Substitutions at the interface of a nanobody and a DUF309 protein

The helical site on this DUF309 domain-containing protein from Cyanophyceae mixes hydrophobic side chains with acidic and basic ones. A binder has to cover the nonpolar surface without leaving the neighboring polar groups cut off from water and unpaired. All structures and binding effects described here are computed, and none has been measured.

Target sequence: MPSSSFWQGVTQFNQQQFYDCHDTFEELWMEAPIYDRAFYQGLLQIAVGCYHLSNSNWRGAVILLGEGMGRLEKYEPFYYQVNVSQLLDESNQLLDQLKEIGEEEIINWVEHFQATSLPKIVTVKEENNDS

Starting nanobody (VHH) sequence: QVQLQESGGGLVQPGGSLRLSCAASGSDIDLLDVGWYRQAPGKQREPVAISLSEDFSMYAEPVKGRFTISRDNAQNKVYLQMNSLKPEDTAVYYCWLYDFNEDEESWGQGTQVTVSS

Computed backbone of the complex, before any changes:
């Protein structure tokens, strides 16, 4: 089961506290077993991609969203109770929109962008454990 | 085959600075994760700083604000600027590359950094 720090990072991501989310997932990466590092890195890069978008940094957003999505692909459909496929689908929709508008239109696009269109980390339903 | 050669280590007084360099051959670092690990005597090798792109790097908590990783993709080199050095930074520092698509790691031979008066 993922640590309490992981769920803190998920909460920060979903509250769009991307700077704090970056710090939380970075610490998790540093201590993770090798096979989990790409999972935390993927989540972290999507978060930083969204951070760049909020600062009208088109190149940073496109690069980090794409890299983070690539890291997460091997964890589909879900991993550590995260619906990875849904996160990838939502991140891909955002990336496609960014690529369609291009760098020249980013400032105007961000001014009309709805935060509800940002990706969310959605969890799968947990089974109850009788104790 | 990827080969890594570190340089720039040495003996430095507390509060001093060093700049580590890693020259890579046999692969293009532009497409790779690159970084630095360290191993102090009697301890496990631990990550210090990782560069995932020119614009994205990660740092271990004890070095944040003091160390800066950078890469020169054109010269195929990775750097670690180490400032405000402390005795606990004493370790062998290893250059590290990772190809996520091939799931392959590459390590340098290491360079000794000793922080002592």
């Amino acid at each position: 089961m993922p640590s309490s720090s992981f769920w803190q990072g998920v909460t920060q991501f979903n509250q769009q506290q991307f700077y704090d989310c970056h710090d939380t997932f970075e610490e998790l990466w540093m201590e993770a077993p090798i096979y989990d590092r790409a999972f935390y890195q993927g989540l972290l890069q999507i978060a930083v991609g969204c951070y760049h978008l909020s600062n009208s940094n088109w190149r940073g957003a496109v690069i980090l969203l794409g890299e983070g999505m690539g890291r997460l692909e091997k964890y589909e459909p879900f991993y550590y109770q995260v619906n990875v496929s849904q996160l990838l689908d939502e991140s891909n929709q955002l990336l496609d929109q960014l690529k369609e508008i291009g760098e020249e239109e980013i400032i105007n696009w961000v001014e009309h962008f709805q935060a509800t269109s940002l990706p969310k980390i959605v969890t799968v339903k947990e089974e109850n454990n009788d104790s | 085959q990827v080969q890594l050669q570190e340089s720039g280590g040495g003996l430095v007084q507390p509060g001093g600075s060093l700049r580590l360099s890693c020259a890579a051959s046999g692969s293009d670092i532009d497409l790779l994760d690159v970084g630095w690990y360290r191993q102090a005597p009697g301890k496990q090798r631990e990550p210090v700083a990782i560069s995932l792109s020119e614009d994205f790097s990660m740092y271990a908590e004890p070095v944040k604000g003091r160390f800066t990783i950078s890469r020169d993709n054109a010269q195929n080199k990775v750097y670690l600027q180490m400032n405000s050095l402390k005795p606990e930074d004493t370790a062998v520092y290893y250059c590290w590359l990772y190809d996520f698509n091939e799931d392959e790691e590459s390590w340098g031979q290491g360079t000794q950094v000793t922080v002592s008066s």

Residues are numbered sequentially along each chain, not by an antibody scheme. All substitutions are in the binder, and each mutant is built from, and compared with, the best design so far.

F56Y+Y98N scores below the starting design. Binder F56, in CDR2, originally lies against target H22, L44, Q45, V48 and L64, while binder Y98, in CDR3, has no stable partner. The mutant cannot be placed reliably, so contacts do not show which substitution is responsible.

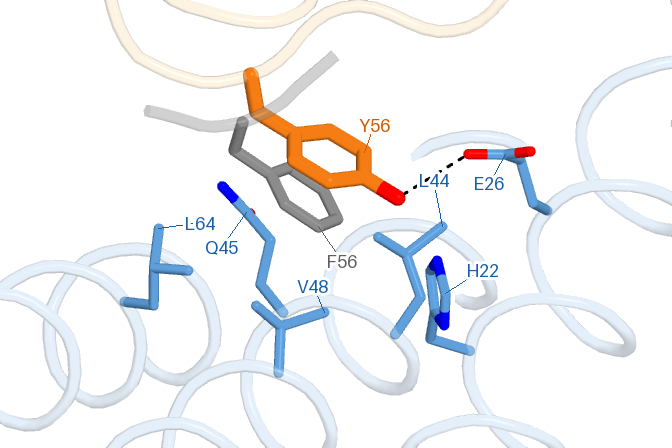
F56Y near target H22, L44, V48 and L64, with the old side chain gray, the new one orange and target residues blue. These views use one predicted model apiece and draw its polar contacts as dashes; the text goes by what most predictions agree on, which may be fewer bonds.

I50E+S53F+Y59K+F100L is computed to be strongly unfavorable, and no dependable complex emerges. In the starting binder, I50 rests on target W29, the Y59 backbone hydrogen-bonds to target E26, and F100 covers target A38, R71 and K74. A carboxylate against tryptophan is one plausible cost among the four changes.

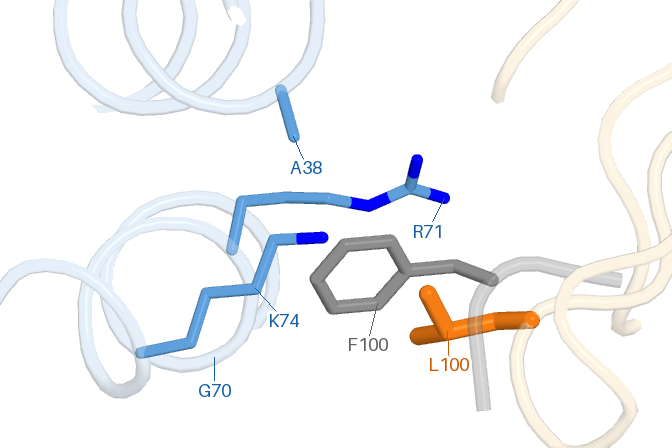
F100L overlaid on the earlier pose, beside target A38, R71 and K74.

D55N+Y59S scores above the starting design and becomes the best design so far. Binder D55 has no lasting contact, whereas N55 meets target I63 and hydrogen-bonds to target E67, probably because an amide can donate a bond to a carboxylate that would repel aspartate. Binder S59 gives up the backbone bond to target E26. Elsewhere, binder F100 gains a backbone bond to target K74, and binder F56 leaves target H22. Neither substitution is tested alone.

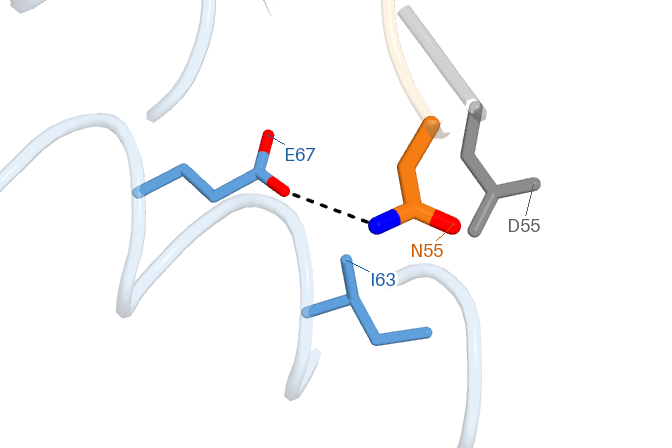
D55N with target I63 and E67, the old binder overlaid on the new pose.

S59R+Y98D is computed to be unfavorable. Binder R59 restores the backbone bond to target E26, and binder position 98 trades packing on target I34 for a salt bridge with target R71. The nanobody shifts, gaining CDR1 contacts but losing those of its Y37, L52 and S53 with target R37, Q41 and E67, respectively. The gains apparently do not repay the losses.

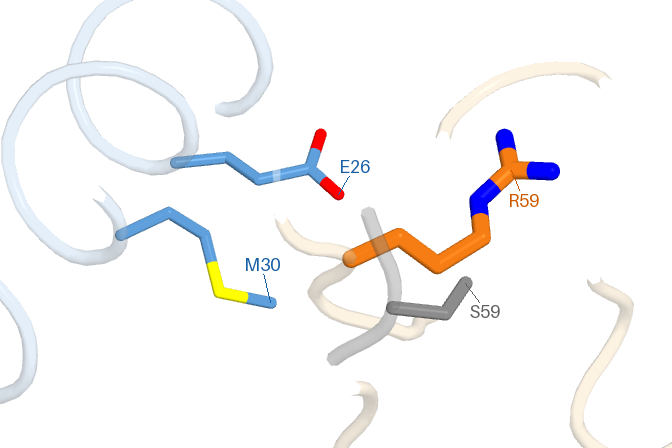
S59R beside target E26 and M30.

I50M+S53R scores far below the best design so far and has no well-defined binding mode. It replaces the isoleucine on target W29 and the serine that hydrogen-bonds to target E67. Arginine complements glutamate in charge but may be too large here, although the methionine could also be at fault.

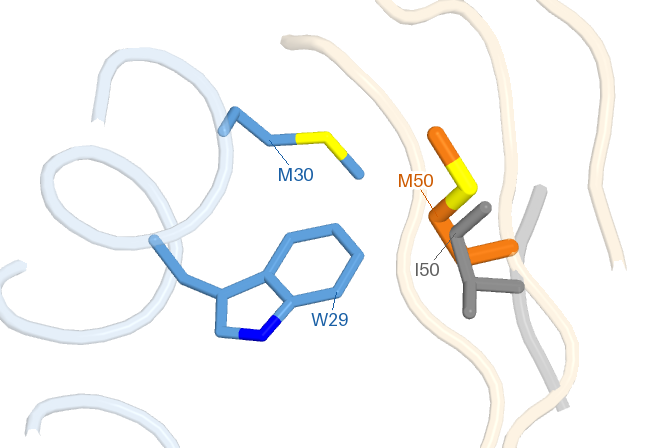
I50M beside target W29 and M30.

F56Y alone is computed to be favorable and is carried forward. The ring stays against target L44 and L64, exchanges target Q45 for V48, and gains a hydrogen bond to target E26. Tyrosine seems to suit a hydrophobic patch with an acid at its edge. The earlier result for F56Y+Y98N may therefore reflect Y98N or the different background.

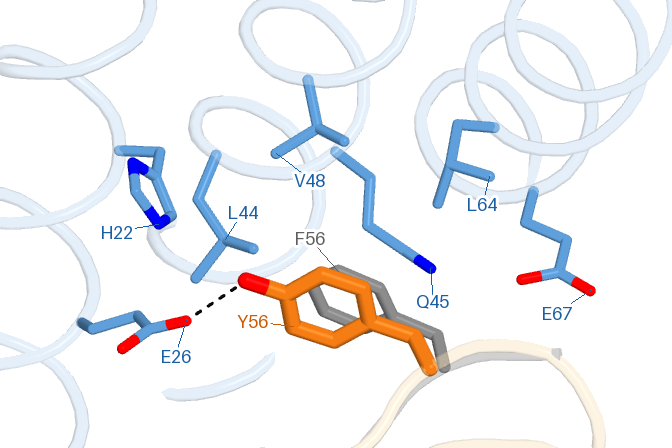
F56Y among target E26, L44, Q45, V48 and L64.

D28I+D30S scores about level with the best design so far and is not retained. Neither CDR1 position engages the target steadily before or after, which probably explains why removing two charges matters so little.

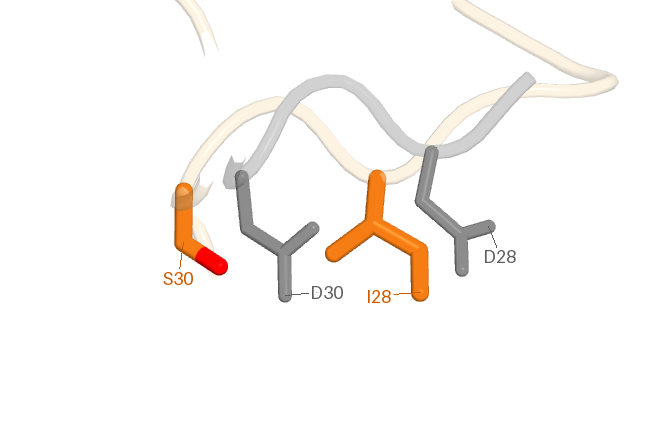
D28I+D30S, with no target residue close enough to draw.

L31P+L32Y+D33N+F100P scores above the best design so far and replaces it. Binder position 33 exchanges a salt bridge with target R71 for a hydrogen bond to target Q41. Binder P100 leaves target A38 but keeps packing on target R71 and a backbone bond to target K74, while binder positions 31 and 32 still lack stable contacts. New hydrogen bonds join the binder's L52 backbone to target Q41 and its Y98 to the target's I34 backbone, and binder D103 forms a salt bridge with target K74. The prolines may help shape the loops, but this mutant cannot separate the four effects.

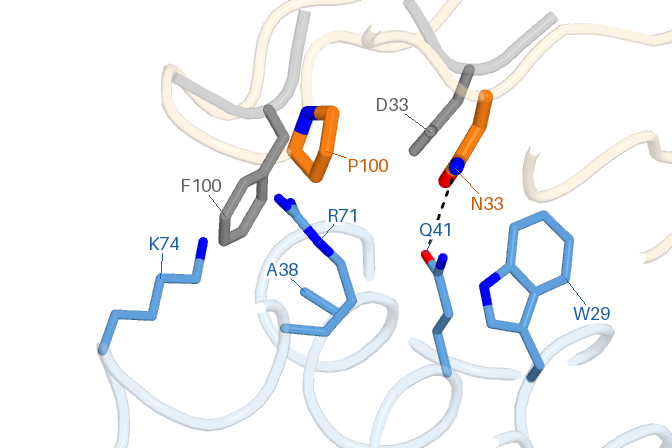
F100P and D33N with target W29, A38, Q41, R71 and K74.

For I50L+Y56F+S59V+Y98D, the computed effect is strongly unfavorable. Binder L50 still rests on target W29, and binder V59 only grazes the surface. However, binder F56 loses the hydrogen bond to target E26, and binder D98 all but releases target I34. Bonds from binder N33 to target Q41 and from binder Y37 to target R37 also disappear, suggesting a cumulative loss.

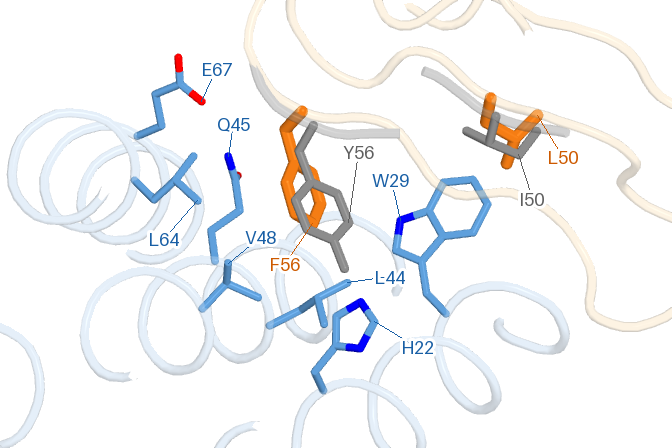
Y56F and I50L with target W29, L44, V48 and L64.

L52K alone scores far below the best design so far, leaving the orientation of the nanobody uncertain. Binder L52 fits against target W29 and Q41, with a backbone bond to the latter. Lysine would probably bury a charge where a nonpolar side chain fits well.

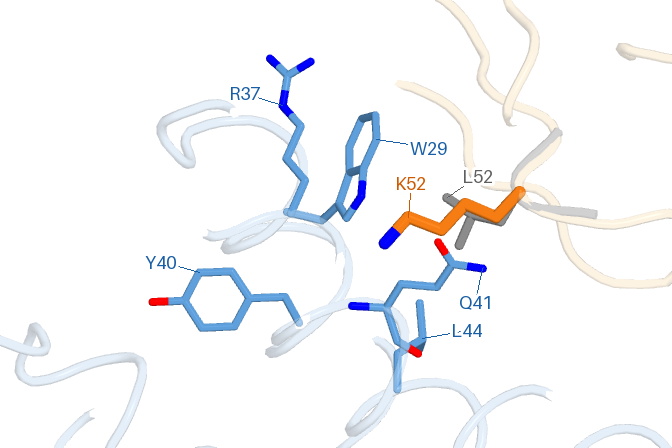
L52K overlaid on the earlier pose, near target W29, R37 and Q41.

Y56N+S59R+D103N+E105R is computed to be highly unfavorable and yields no reliable complex. Binder S59 is peripheral, but the other changes remove the ring on the target's leucine and valine patch and both acids that pair with target K74 and R37. Binder R105 might also repel target R37.

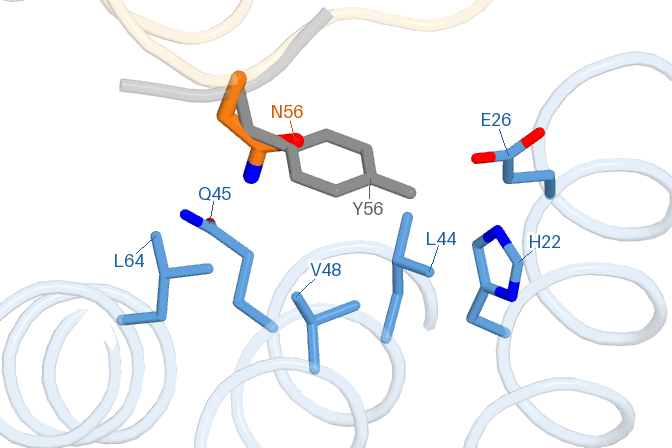
Y56N overlaid on the earlier pose, near target E26, L44, V48 and L64.

With M58D+Y98H, the nanobody scores far below the best design so far. Binder M58 spans target E26, W29 and M30, whereas D58 touches only the like-charged E26, which loses its salt bridge to binder K64. Binder H98 stays on target I34 without the backbone bond. Repulsion and lost packing at position 58 are likely, though not isolated, causes.

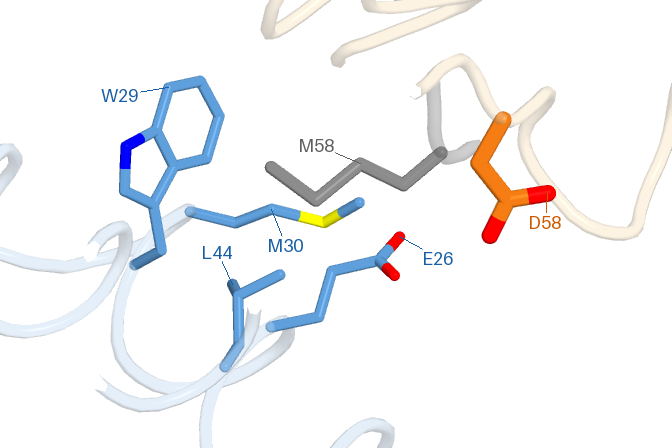
M58D beside target E26, W29 and M30.

L52Y+N55S+Y56K+P100N is computed to be very unfavorable, with no trustworthy placement. The replaced residues contact, in order, target W29 and Q41; I63 and E67; E26, L44, V48 and L64; and R71 and K74. With so much of the interface altered, no single cause can be assigned.

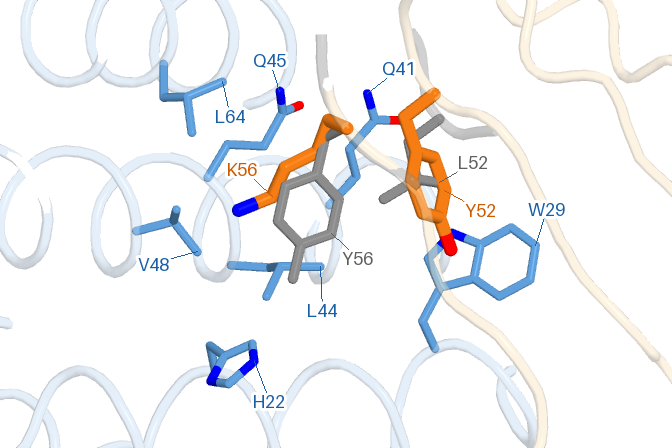
Y56K and L52Y overlaid on the earlier pose, near target W29, Q41, L44 and L64.

W96I+Y98F scores above the best design so far, and both substitutions are kept. Binder position 96 leaves target W29 and only brushes target R37. Binder F98 loses the hydroxyl's bond to the target's I34 backbone but lies against both I34 and R37, and binder A60 settles on target M30. The smaller side chains may allow a closer fit, though the contacts do not establish this.

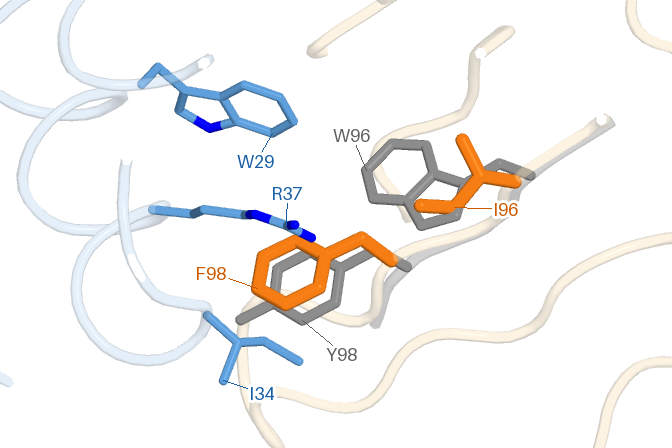
W96I+Y98F with target W29, I34 and R37.

The reversion N33D is computed to be unfavorable. Aspartate recovers the salt bridge with target R71 but gives up packing on target W29 and the hydrogen bond to target Q41. In this background, the neutral amide's contacts appear to be worth more than the ion pair.

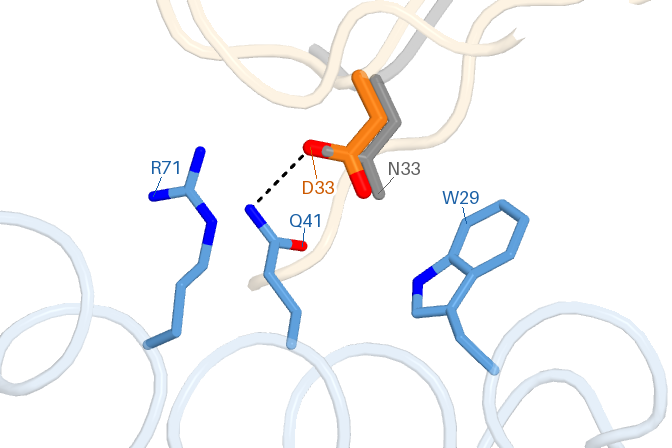
N33D among target W29, Q41 and R71.

Y56K+N101Q scores far below the best design so far and cannot be positioned with confidence. Binder N101 only skims target R71 and K74, so the likelier cause is the exchange of an aromatic ring for a charge against target L44, V48 and L64.

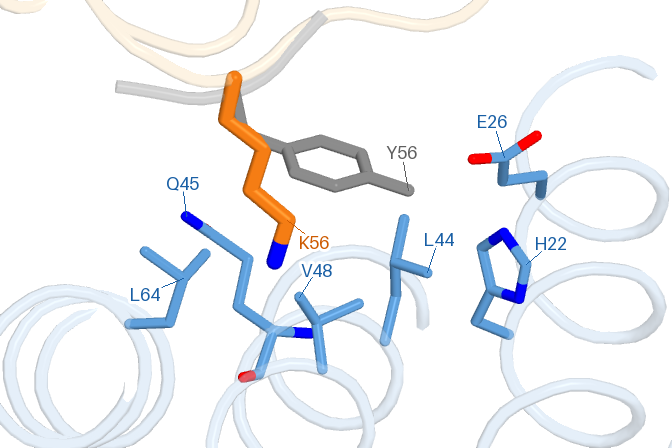
Y56K overlaid on the earlier pose, near target E26, L44, V48 and L64.

N55Y is computed to be roughly neutral and is not adopted. Tyrosine keeps the contact with target I63 but loses the packing and hydrogen bond with target E67. That bond may be dispensable, or the larger ring may compensate for it.

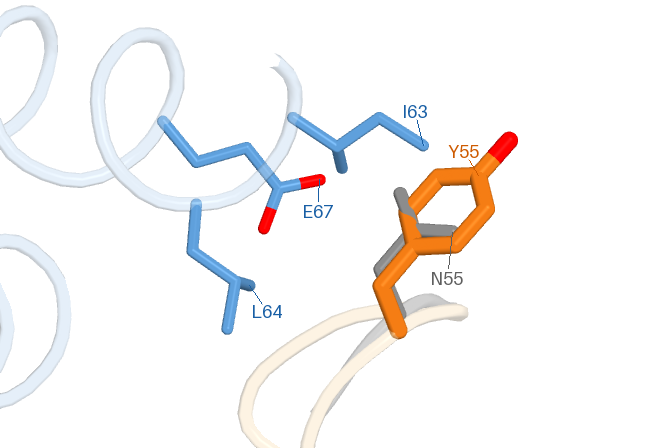
N55Y beside target I63, L64 and E67.

L52F+S53L+Y56G+D103N scores far below the best design so far and gives no credible binding geometry. It enlarges the side chain on target W29 and Q41, and removes the hydroxyl near target E67, the ring on target L44, V48 and L64, and the charge paired with target K74. Any of these could contribute.

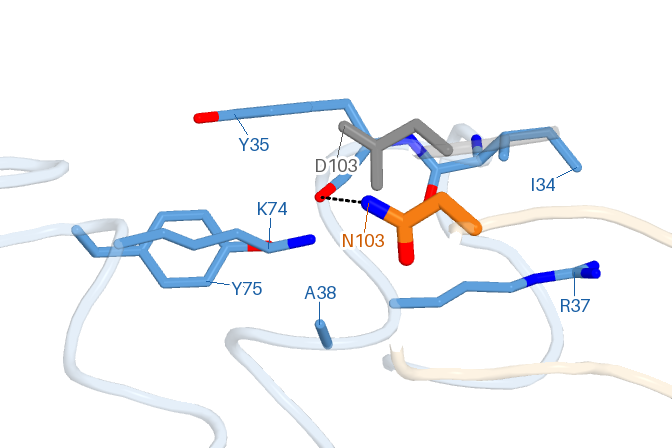
D103N near target Y35, R37 and K74.

The best design overall carries L31P+L32Y+D33N+D55N+F56Y+Y59S+W96I+Y98F+F100P. It scores far above the starting design, and its interface is predicted with confidence.

Final sequence: QVQLQESGGGLVQPGGSLRLSCAASGSDIDPYNVGWYRQAPGKQREPVAISLSENYSMSAEPVKGRFTISRDNAQNKVYLQMNSLKPEDTAVYYCILFDPNEDEESWGQGTQVTVSS

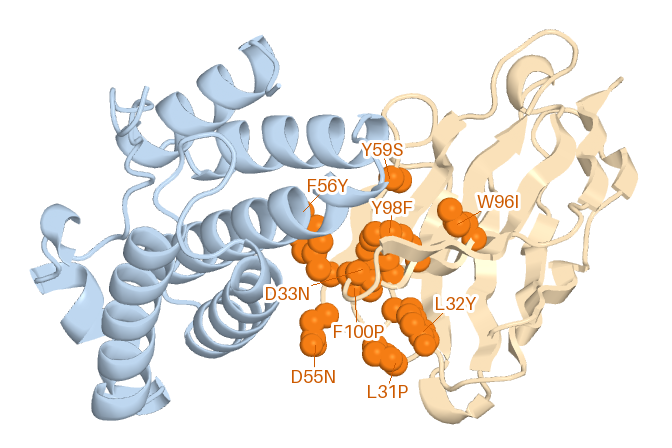
The whole final complex, with the target pale blue, the binder pale orange and side chains that differ from the start as orange spheres.

The predictions favor a binder whose CDR2 supplies a largely hydrophobic core: I50, L52 and M58 around target W29, and tyrosine at 56, covering target L44, V48 and L64 while hydrogen-bonding to target E26. Around this core they favor neutral polar residues, with binder N33 facing target Q41 and binder S53 and N55 facing target E67, although position 55 also accepts tyrosine. In CDR3, the preferred design places F98 on target I34 and R37, and P100 on target R71 and K74. Its salt bridges join binder K64, D103 and E105 to target E26, K74 and R37, respectively.

Single substitutions support tyrosine over phenylalanine at binder position 56, leucine over lysine at 52, and asparagine over aspartate at 33. Combined mutants argue, less directly, against acids at binder positions 50, 58 and 98, bulky residues at 53, loss of the ring at 56, and removal of the acids at 103 and 105. A new salt bridge is not predicted to help here when it displaces existing packing and hydrogen bonds.